Target, ribosome modulation factor from Achromobacter: MEKDIQNQGAQAARNGWSLFDCPYLRAQQMPGHTGEPISEWRAKVAAWEAGWKMEVESWLGRSQPPAVVRDTPVMH

Starting binder, an antibody Fv: VH: QVQLQESGPGLVKPSQTLSLTCSFSGFSLTNRRLQYGWIRQPSGKGLEWLAYISGGGRINYNPSLKSRLTISKDTSKNQVSLKITSVTAADTAVYFCARGNVLATDYWGQGTLVTVSS VL: DIQMTQSTSSLSASVGDRVTITCRASQRVSKVVAWYQQKPGKAVKLLIYYASRLESGVPSRFSGSGSGTDYTLTISSLQQEDFATYFCQQMYDAPLTFGQGTKLEIK

Modelled complex:
């Protein structure tokens, strides 16, 4: 679960999603709507953010981010 | 050469709709890693982000203004437009169009002044 | 909303001085901070992104640092052309808020 959500965050960064576009921050995905424990929800948000940050930090050391992602697409 | 040029009405009466257009050149509006939109600055005041639309069409609005904002993108004309409904004197500002990615806004237009006059 | 606070609204310095401008976030913004230069009659210019990354074409006398809630922009040797207003911005959470600005005046 955590690694899958991390990969989702990394893919979101590659597609130009901001951190505030995190799908788990949408009202329908929050504990007040889903009924899940707050701790489980926080773990999903943290995992997604970690994946996003890992991706943008891989761009460090370049003048501009790559225009095209070179990674093999993940089956959806 | 990357260029961004705002076009706006200059003067708008209170309660009317403010319409702005930004014309982009030097690149297309289809790159999913980029976003395009609007930031404003009232005279002698700070900058306020209004909205971004991504190359893939994803839209984000400033939540405090969302009910009055509409952003749209016309890729064939290489233009991004913003409408602000029910304007008041508080909407008087210089309006900048802008381009960026998720980390920063790397290109700004020169800005266009819009005055809301009663 | 995340508030970005630049505690100094105006700063005077001489050519050759080292200048530091600070920006404090009301909560952690995880280095998703950019710095901009605004001059009258000119387009706003990006200087620094991701807290410390120098934008292409920006002179190396500009640098950025910080983490958590505290971020700084430094000009190591002030030049005549650096007279401007400087803004920080966070892009961690919407709305994408800016600091109030620091006007740098050269003596």
């Amino acid at each position: 679960m955590e690694k899958d959500i991390q990969n989702q965050g990394a893919q979101a960064a590659r597609n130009g999603w901001s951190l505030f576009d995190c799908p788990y921050l949408r009202a329908q995905q929050m504990p007040g709507h889903t009924g899940e424990p707050i701790s489980e929800w926080r773990a999903k948000v943290a995992a997604w953010e970690a994946g996003w940050k890992m991706e943008v930090e891989s761009w460090l050391g370049r003048s501009q981010p790559p225009a095209v992602v070179r990674d093999t697409p993940v089956m959806h | 050469q990357v260029q961004l040029q705002e076009s706006g009405p200059g003067l708008v009466k209170p309660s009317q709709t403010l319409s702005l257009t930004c014309s982009f050149s030097g690149f297309s509006l289809t790159n999913r890693r980029l976003q395009y939109g609007w930031i404003r600055q009232p005279s002698g005041k700070g900058l306020e982000w209004l909205a971004y639309i991504s190359g893939g069409g994803r839209i984000n609005y400033n939540p405090s203004l969302k009910s009055r904002l509409t952003i749209s993108k016309d890729t064939s004309k290489n233009q991004v437009s913003l409408k602000i409904t029910s304007v008041t004197a508080a909407d008087t500002a210089v309006y900048f169009c802008a381009r960026g990615n998720v980390l920063a806004t790397d290109y700004w237009g020169q800005g266009t002044l819009v005055t809301v006059s009663s | 909303d995340i508030q970005m606070t630049q505690s100094t609204s105006s700063l005077s310095a001489s050519v050759g001085d080292r200048v530091t401008i600070t920006c404090r976030a009301s909560q952690r913004v995880s280095k998703v901070v950019a710095w901009y230069q605004q001059k009258p009659g000119k387009a706003v210019k990006l200087l620094i992104y991701y807290a410390s990354r120098l934008e292409s074409g920006v002179p190396s006398r500009f640098s950025g640092s910080g983490s958590g809630t505290d971020y700084t922009l430094t000009i190591s040797s002030l030049q005549q052309e650096d007279f401007a207003t400087y803004f920080c911005q966070q892009m961690y959470d919407a709305p994408l808020t800016f600091g109030q600005g620091t006007k740098l005046e050269i003596k």

The site centers on target helices carrying L19, F20 and D21, and E49, W52, K53, V56, E57 and L60, plus the G16–S18 loop. Binder residues take the prefix H: (heavy) or L: (light), target residues take none, and numbering is sequential along each chain. All structures and binding changes come from computational predictions rather than measurements. Each round modifies the baseline, the best design so far.

Problem: How does predicted binding shift, if at all, with V to F at position L:32?

Solution: It hardly shifts, so the baseline stays. Both side chains rest against W52, and the larger aromatic ring finds no additional partner.

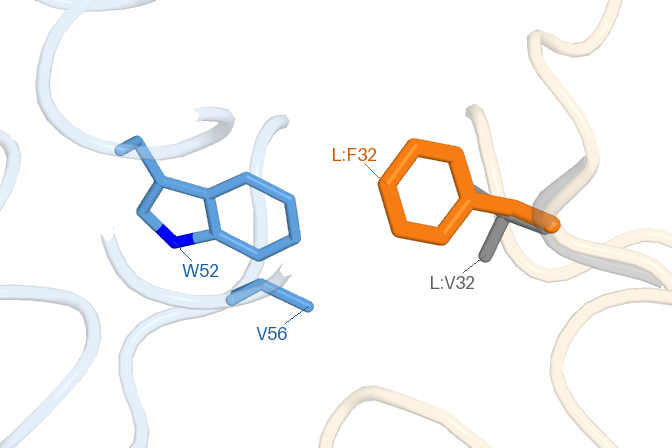
V to F at L:32 near W52 and V56, with the old side chain gray, the new orange and target residues blue. Here and below, any dashes link polar atoms that lie close in one sampled model; some don't hold up in repeat predictions, and the text doesn't count them.

Problem: Do V to I at position H:102, M to A at L:91 and D to T at L:93 reduce binding?

Solution: No, predicted binding holds, and the baseline stands. In CDR-H3, isoleucine keeps valine's contacts with G16, W17, S18 and W52 and reaches A13 and W59 as the binder repositions. Both light-chain positions still only graze F20. Broader contact brings no evident net gain.

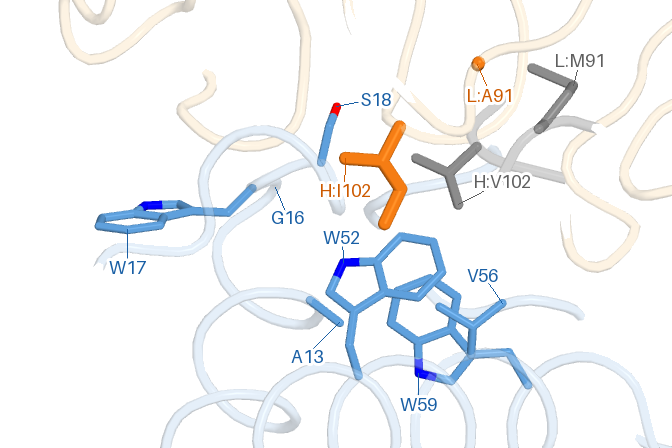
V to I at H:102 and M to A at L:91, with A13, G16–S18, W52 and W59.

Problem: Would Y to R at position L:50 make a stronger or weaker candidate?

Solution: Weaker, by prediction, so tyrosine stays. This CDR-L2 ring lies against V56, E57 and L60 and hydrogen-bonds to E57. Arginine could in principle pair with E57, but the variant cannot be placed reliably. Tyrosine's combination of ring and hydroxyl probably fits better.

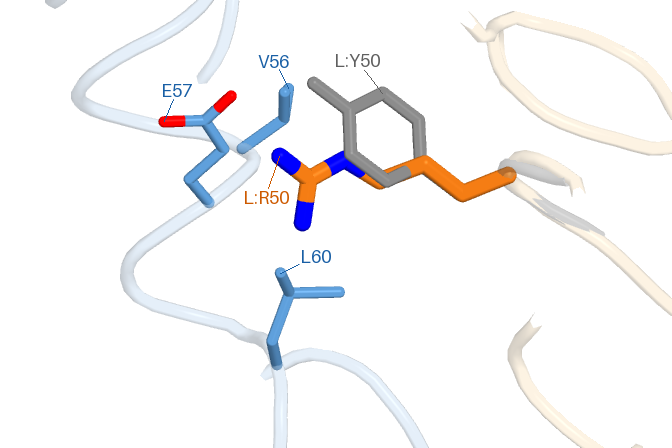
Y to R at L:50, with V56, E57 and L60.

Problem: How does binding respond to R to Y at position L:53?

Solution: It shifts upward in the model, making this the baseline. Both CDR-L2 residues contact L60, but an aromatic ring plausibly suits that hydrophobic leucine better than a charged side chain does.

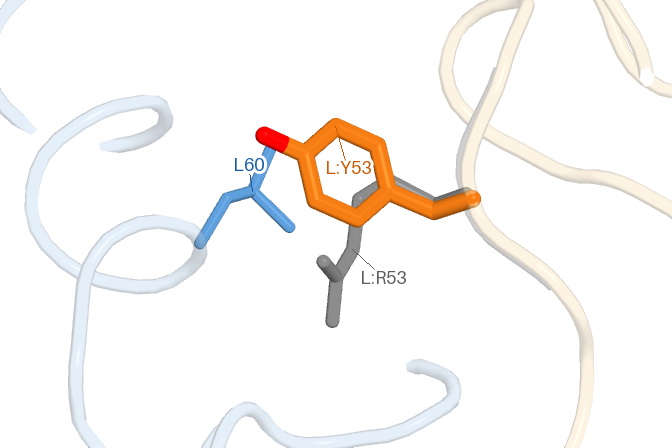
R to Y at L:53, beside L60.

Problem: Do N to H at position H:31, L to I at H:103 and Y to H at L:50 reduce binding?

Solution: Yes, predicted binding falls, and none is kept. H:H31 gains contacts with A67 and V68, and H:I103 still meets V56. However, L:H50 retains only L60, losing the packing and hydrogen bond with E57. That loss is a likely cause, though it is not isolated.

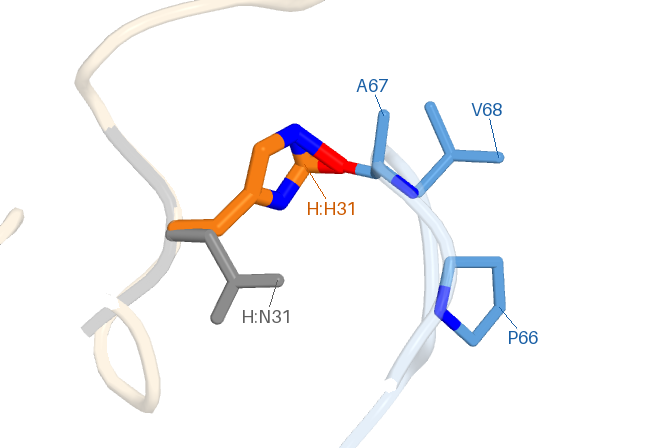
N to H at H:31, with P66, A67 and V68.

Problem: Would R to N at position H:32 with R to K at H:58 strengthen or weaken the candidate?

Solution: Neither; it is predicted to be equivalent, and the baseline remains. In CDR-H2, lysine preserves the D21 salt bridge and W17 contact but loses the hydrogen bond to G16's backbone. H:N32 may compensate by settling against N15 and bonding backbone to backbone with G16.

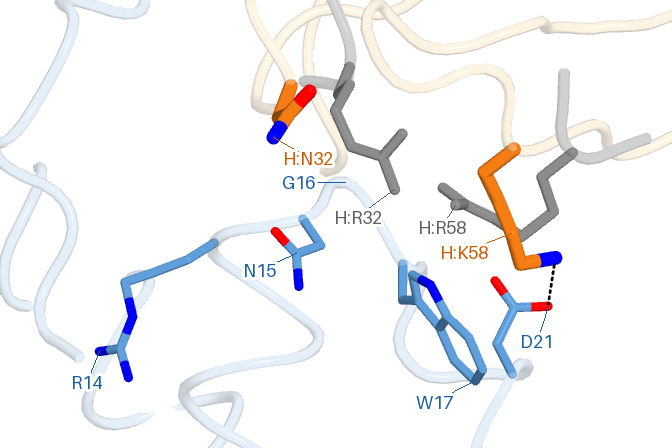
R to K at H:58 and R to N at H:32, with N15, G16, W17 and D21.

Problem: What happens to binding with Y to F at position L:92 and D to I at L:93?

Solution: The prediction shifts downward, so both are dropped. In CDR-L3, phenylalanine keeps the L19 contact but lacks the hydroxyl that bonds to E49, while L:I93 merely skims F20. Losing a hydrogen bond without replacement may matter, as may leaving isoleucine with little to cover it.

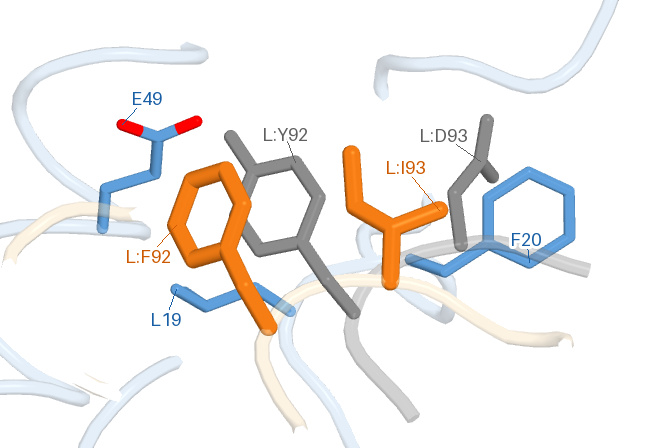
Y to F at L:92 and D to I at L:93, with L19, F20 and E49.

Problem: Do A to F at position H:104 and D to F at H:106 reduce binding?

Solution: Yes, modelled binding declines, and the baseline stays. Neither CDR-H3 position touches the target consistently, before or after, so direct contacts offer no explanation. The binder moves, perhaps because the bulky rings reshape the loop.

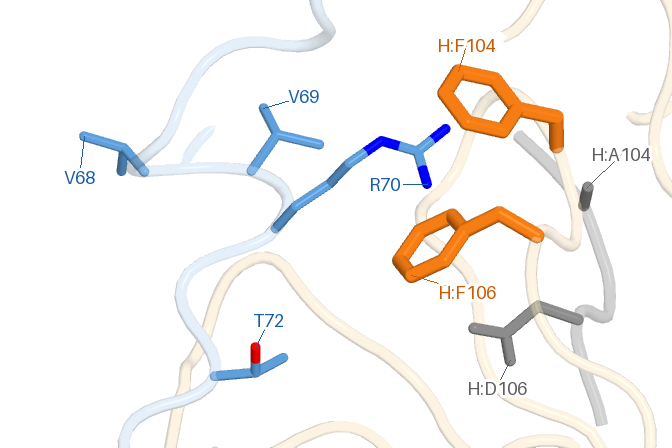
A to F at H:104 and D to F at H:106, with V68–R70 and T72.

Problem: Is the candidate stronger or weaker with D to S at position L:93?

Solution: Neither, the model suggests, so aspartate remains. Both residues only brush F20, and the negative charge seems dispensable.

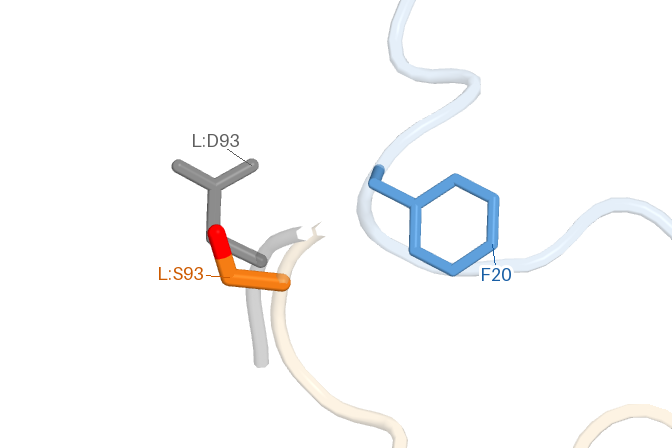
D to S at L:93, beside F20.

Problem: How does binding shift with L to V at position H:103, S to T at L:30 and E to L at L:55?

Solution: It shifts sharply downward in the prediction, and all are discarded. In the baseline, H:L103 meets V56, L:S30 hydrogen-bonds to K53, and L:E55 has no stable partner. Valine may fall short or threonine may crowd its neighbors, but without a reliable placement the cause stays unresolved.

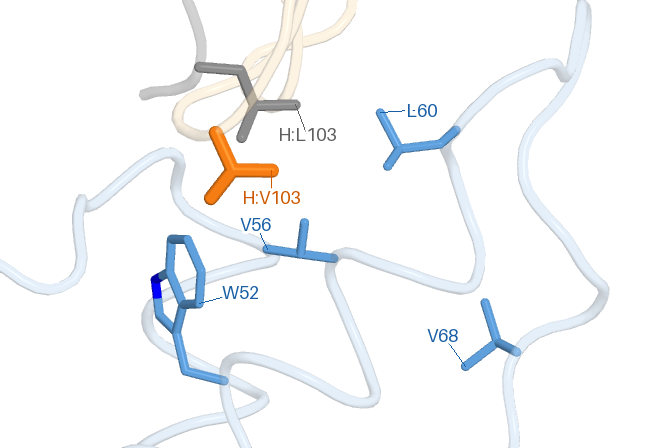
L to V at H:103, with W52, V56, L60 and V68.

Problem: Does R to Y at position H:58 reduce binding?

Solution: Yes, predicted binding drops greatly, so arginine stays. It bonds to G16's backbone, lies against W17 and pairs with D21, whereas the variant has no dependable bound arrangement. Since lysine is tolerated in an earlier combination, positive charge near D21 probably matters.

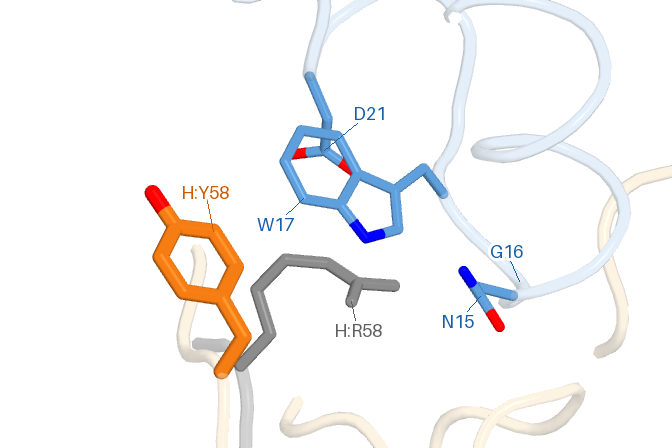
R to Y at H:58, with N15, G16, W17 and D21.

Problem: Would N to S at position H:31, R to S at H:33 and E to R at L:55 give a stronger or weaker candidate?

Solution: Weaker, as computed, and none carries forward. In CDR-H1, H:R33 contacts R14 and V69 and bonds to R14's backbone, while serine makes only glancing contacts. The binder moves, and H:R58 loses its G16 bond. The other substituted positions lack stable contacts, so lost reach at H:33 is a plausible but unproven cause.

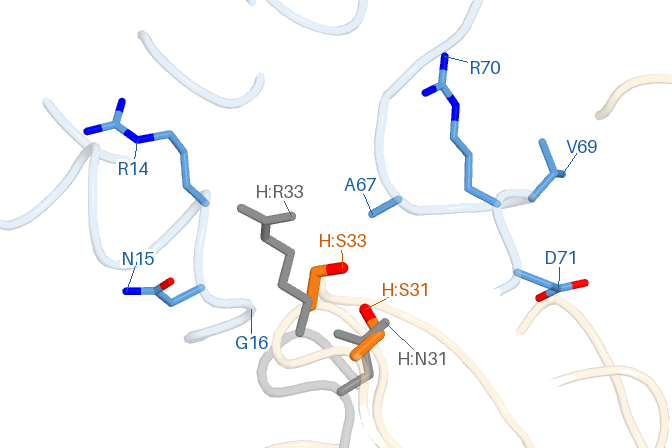
R to S at H:33 and N to S at H:31, with R14–G16, A67 and V69.

Problem: How does binding change, if at all, with Y to K at position L:92 and A to I at L:94?

Solution: Predicted binding shifts upward, and both join the baseline. L:K92 keeps L19 and gives up the E49 hydrogen bond, but its backbone bonds to that of F20. L:I94 offers F20 more hydrophobic surface than alanine. As the binder resettles, H:Q35 bonds to S18 and H:R58 presses against D21, while H:R33 leaves R14. The benefit may come from either substitution or their combined fit.

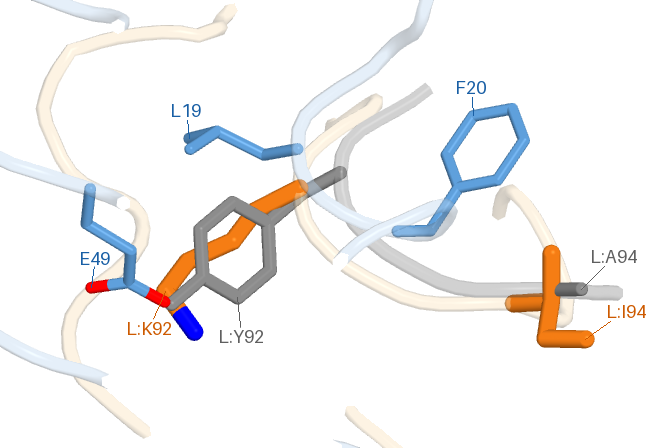
Y to K at L:92 and A to I at L:94, with L19, F20 and E49.

Problem: Do Q to K at position H:35, G to D at H:57 and K to D at L:31 reduce binding?

Solution: No, they increase it in the model, and all enter the baseline. H:K35 maintains the S18 hydrogen bond, H:D57 has no consistent partner, and L:D31 lightly touches K53, where a negative charge may help. The binder adjusts, restoring H:R33 against R14 but losing H:N60's hydrogen bond to D21 and H:R58's packing there, though the salt bridge survives. These contacts single out no one substitution.

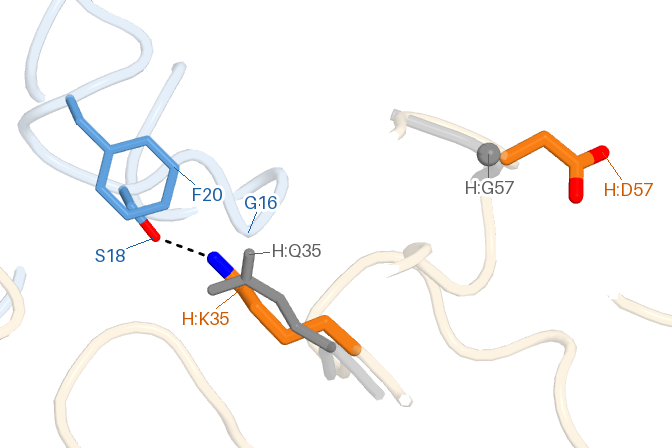
Q to K at H:35 and G to D at H:57, with G16, S18 and F20.

Problem: Would F to W at position H:27, R to S at H:32 and R to Y at H:33 make a stronger or weaker candidate?

Solution: Weaker, the prediction suggests, so the baseline stands. H:Y33 contacts G16, W59 and V69 instead of R14 and P73, while H:W27 and H:S32 scarcely reach the target. The binder shifts, and H:K35 trades its S18 bond for one to G16's backbone. Replacing H:R33 is again suspect, though never tested alone.

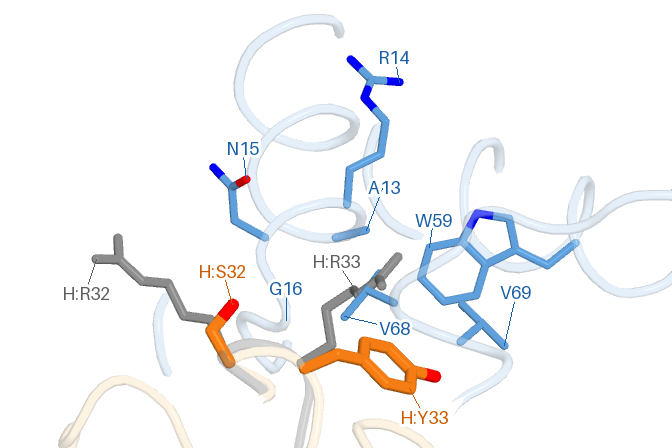
R to Y at H:33 and R to S at H:32, with R14–G16, W59 and V69.

The best design overall carries H:K35, H:D57, L:D31, L:Y53, L:K92 and L:I94: VH: QVQLQESGPGLVKPSQTLSLTCSFSGFSLTNRRLKYGWIRQPSGKGLEWLAYISGGDRINYNPSLKSRLTISKDTSKNQVSLKITSVTAADTAVYFCARGNVLATDYWGQGTLVTVSS VL: DIQMTQSTSSLSASVGDRVTITCRASQRVSDVVAWYQQKPGKAVKLLIYYASYLESGVPSRFSGSGSGTDYTLTISSLQQEDFATYFCQQMKDIPLTFGQGTKLEIK

Its predicted binding is far better than the starting design's, with moderate confidence in the modelled interface.

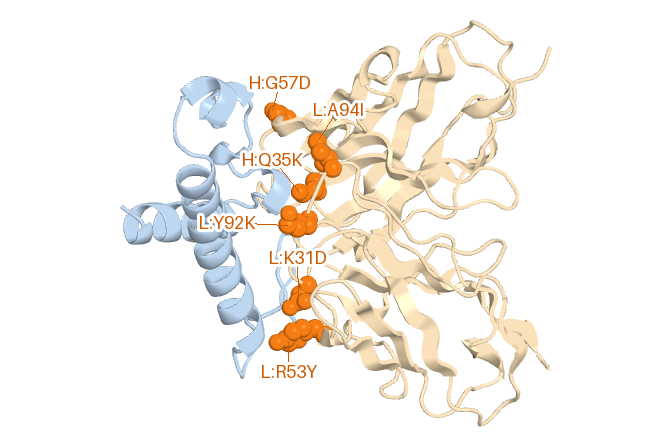
The final complex, with the target pale blue, the binder pale orange and side chains that differ from the start as orange spheres.

Against this target, the predictions favor tyrosines at L:50 and L:53 over L60, the former also bonding to E57, and a long, positive side chain at H:58 beside D21. Hydrophobic residues cover F20 from L:94 and L:96, W52 from H:102 and L:32, and V56 from H:103, while a hydrogen-bond donor at H:35 meets S18. L:K92 with L:I94 is favored as a pair, and H:K35, H:D57 and L:D31 as a group.

The predictions argue against tyrosine at H:58 and arginine at L:50. Less certainly, because the evidence comes from combined substitutions, they also disfavor histidine at L:50, replacing H:R33, shortening H:L103, pairing L:F92 with L:I93, and adding bulky rings at H:104 and H:106.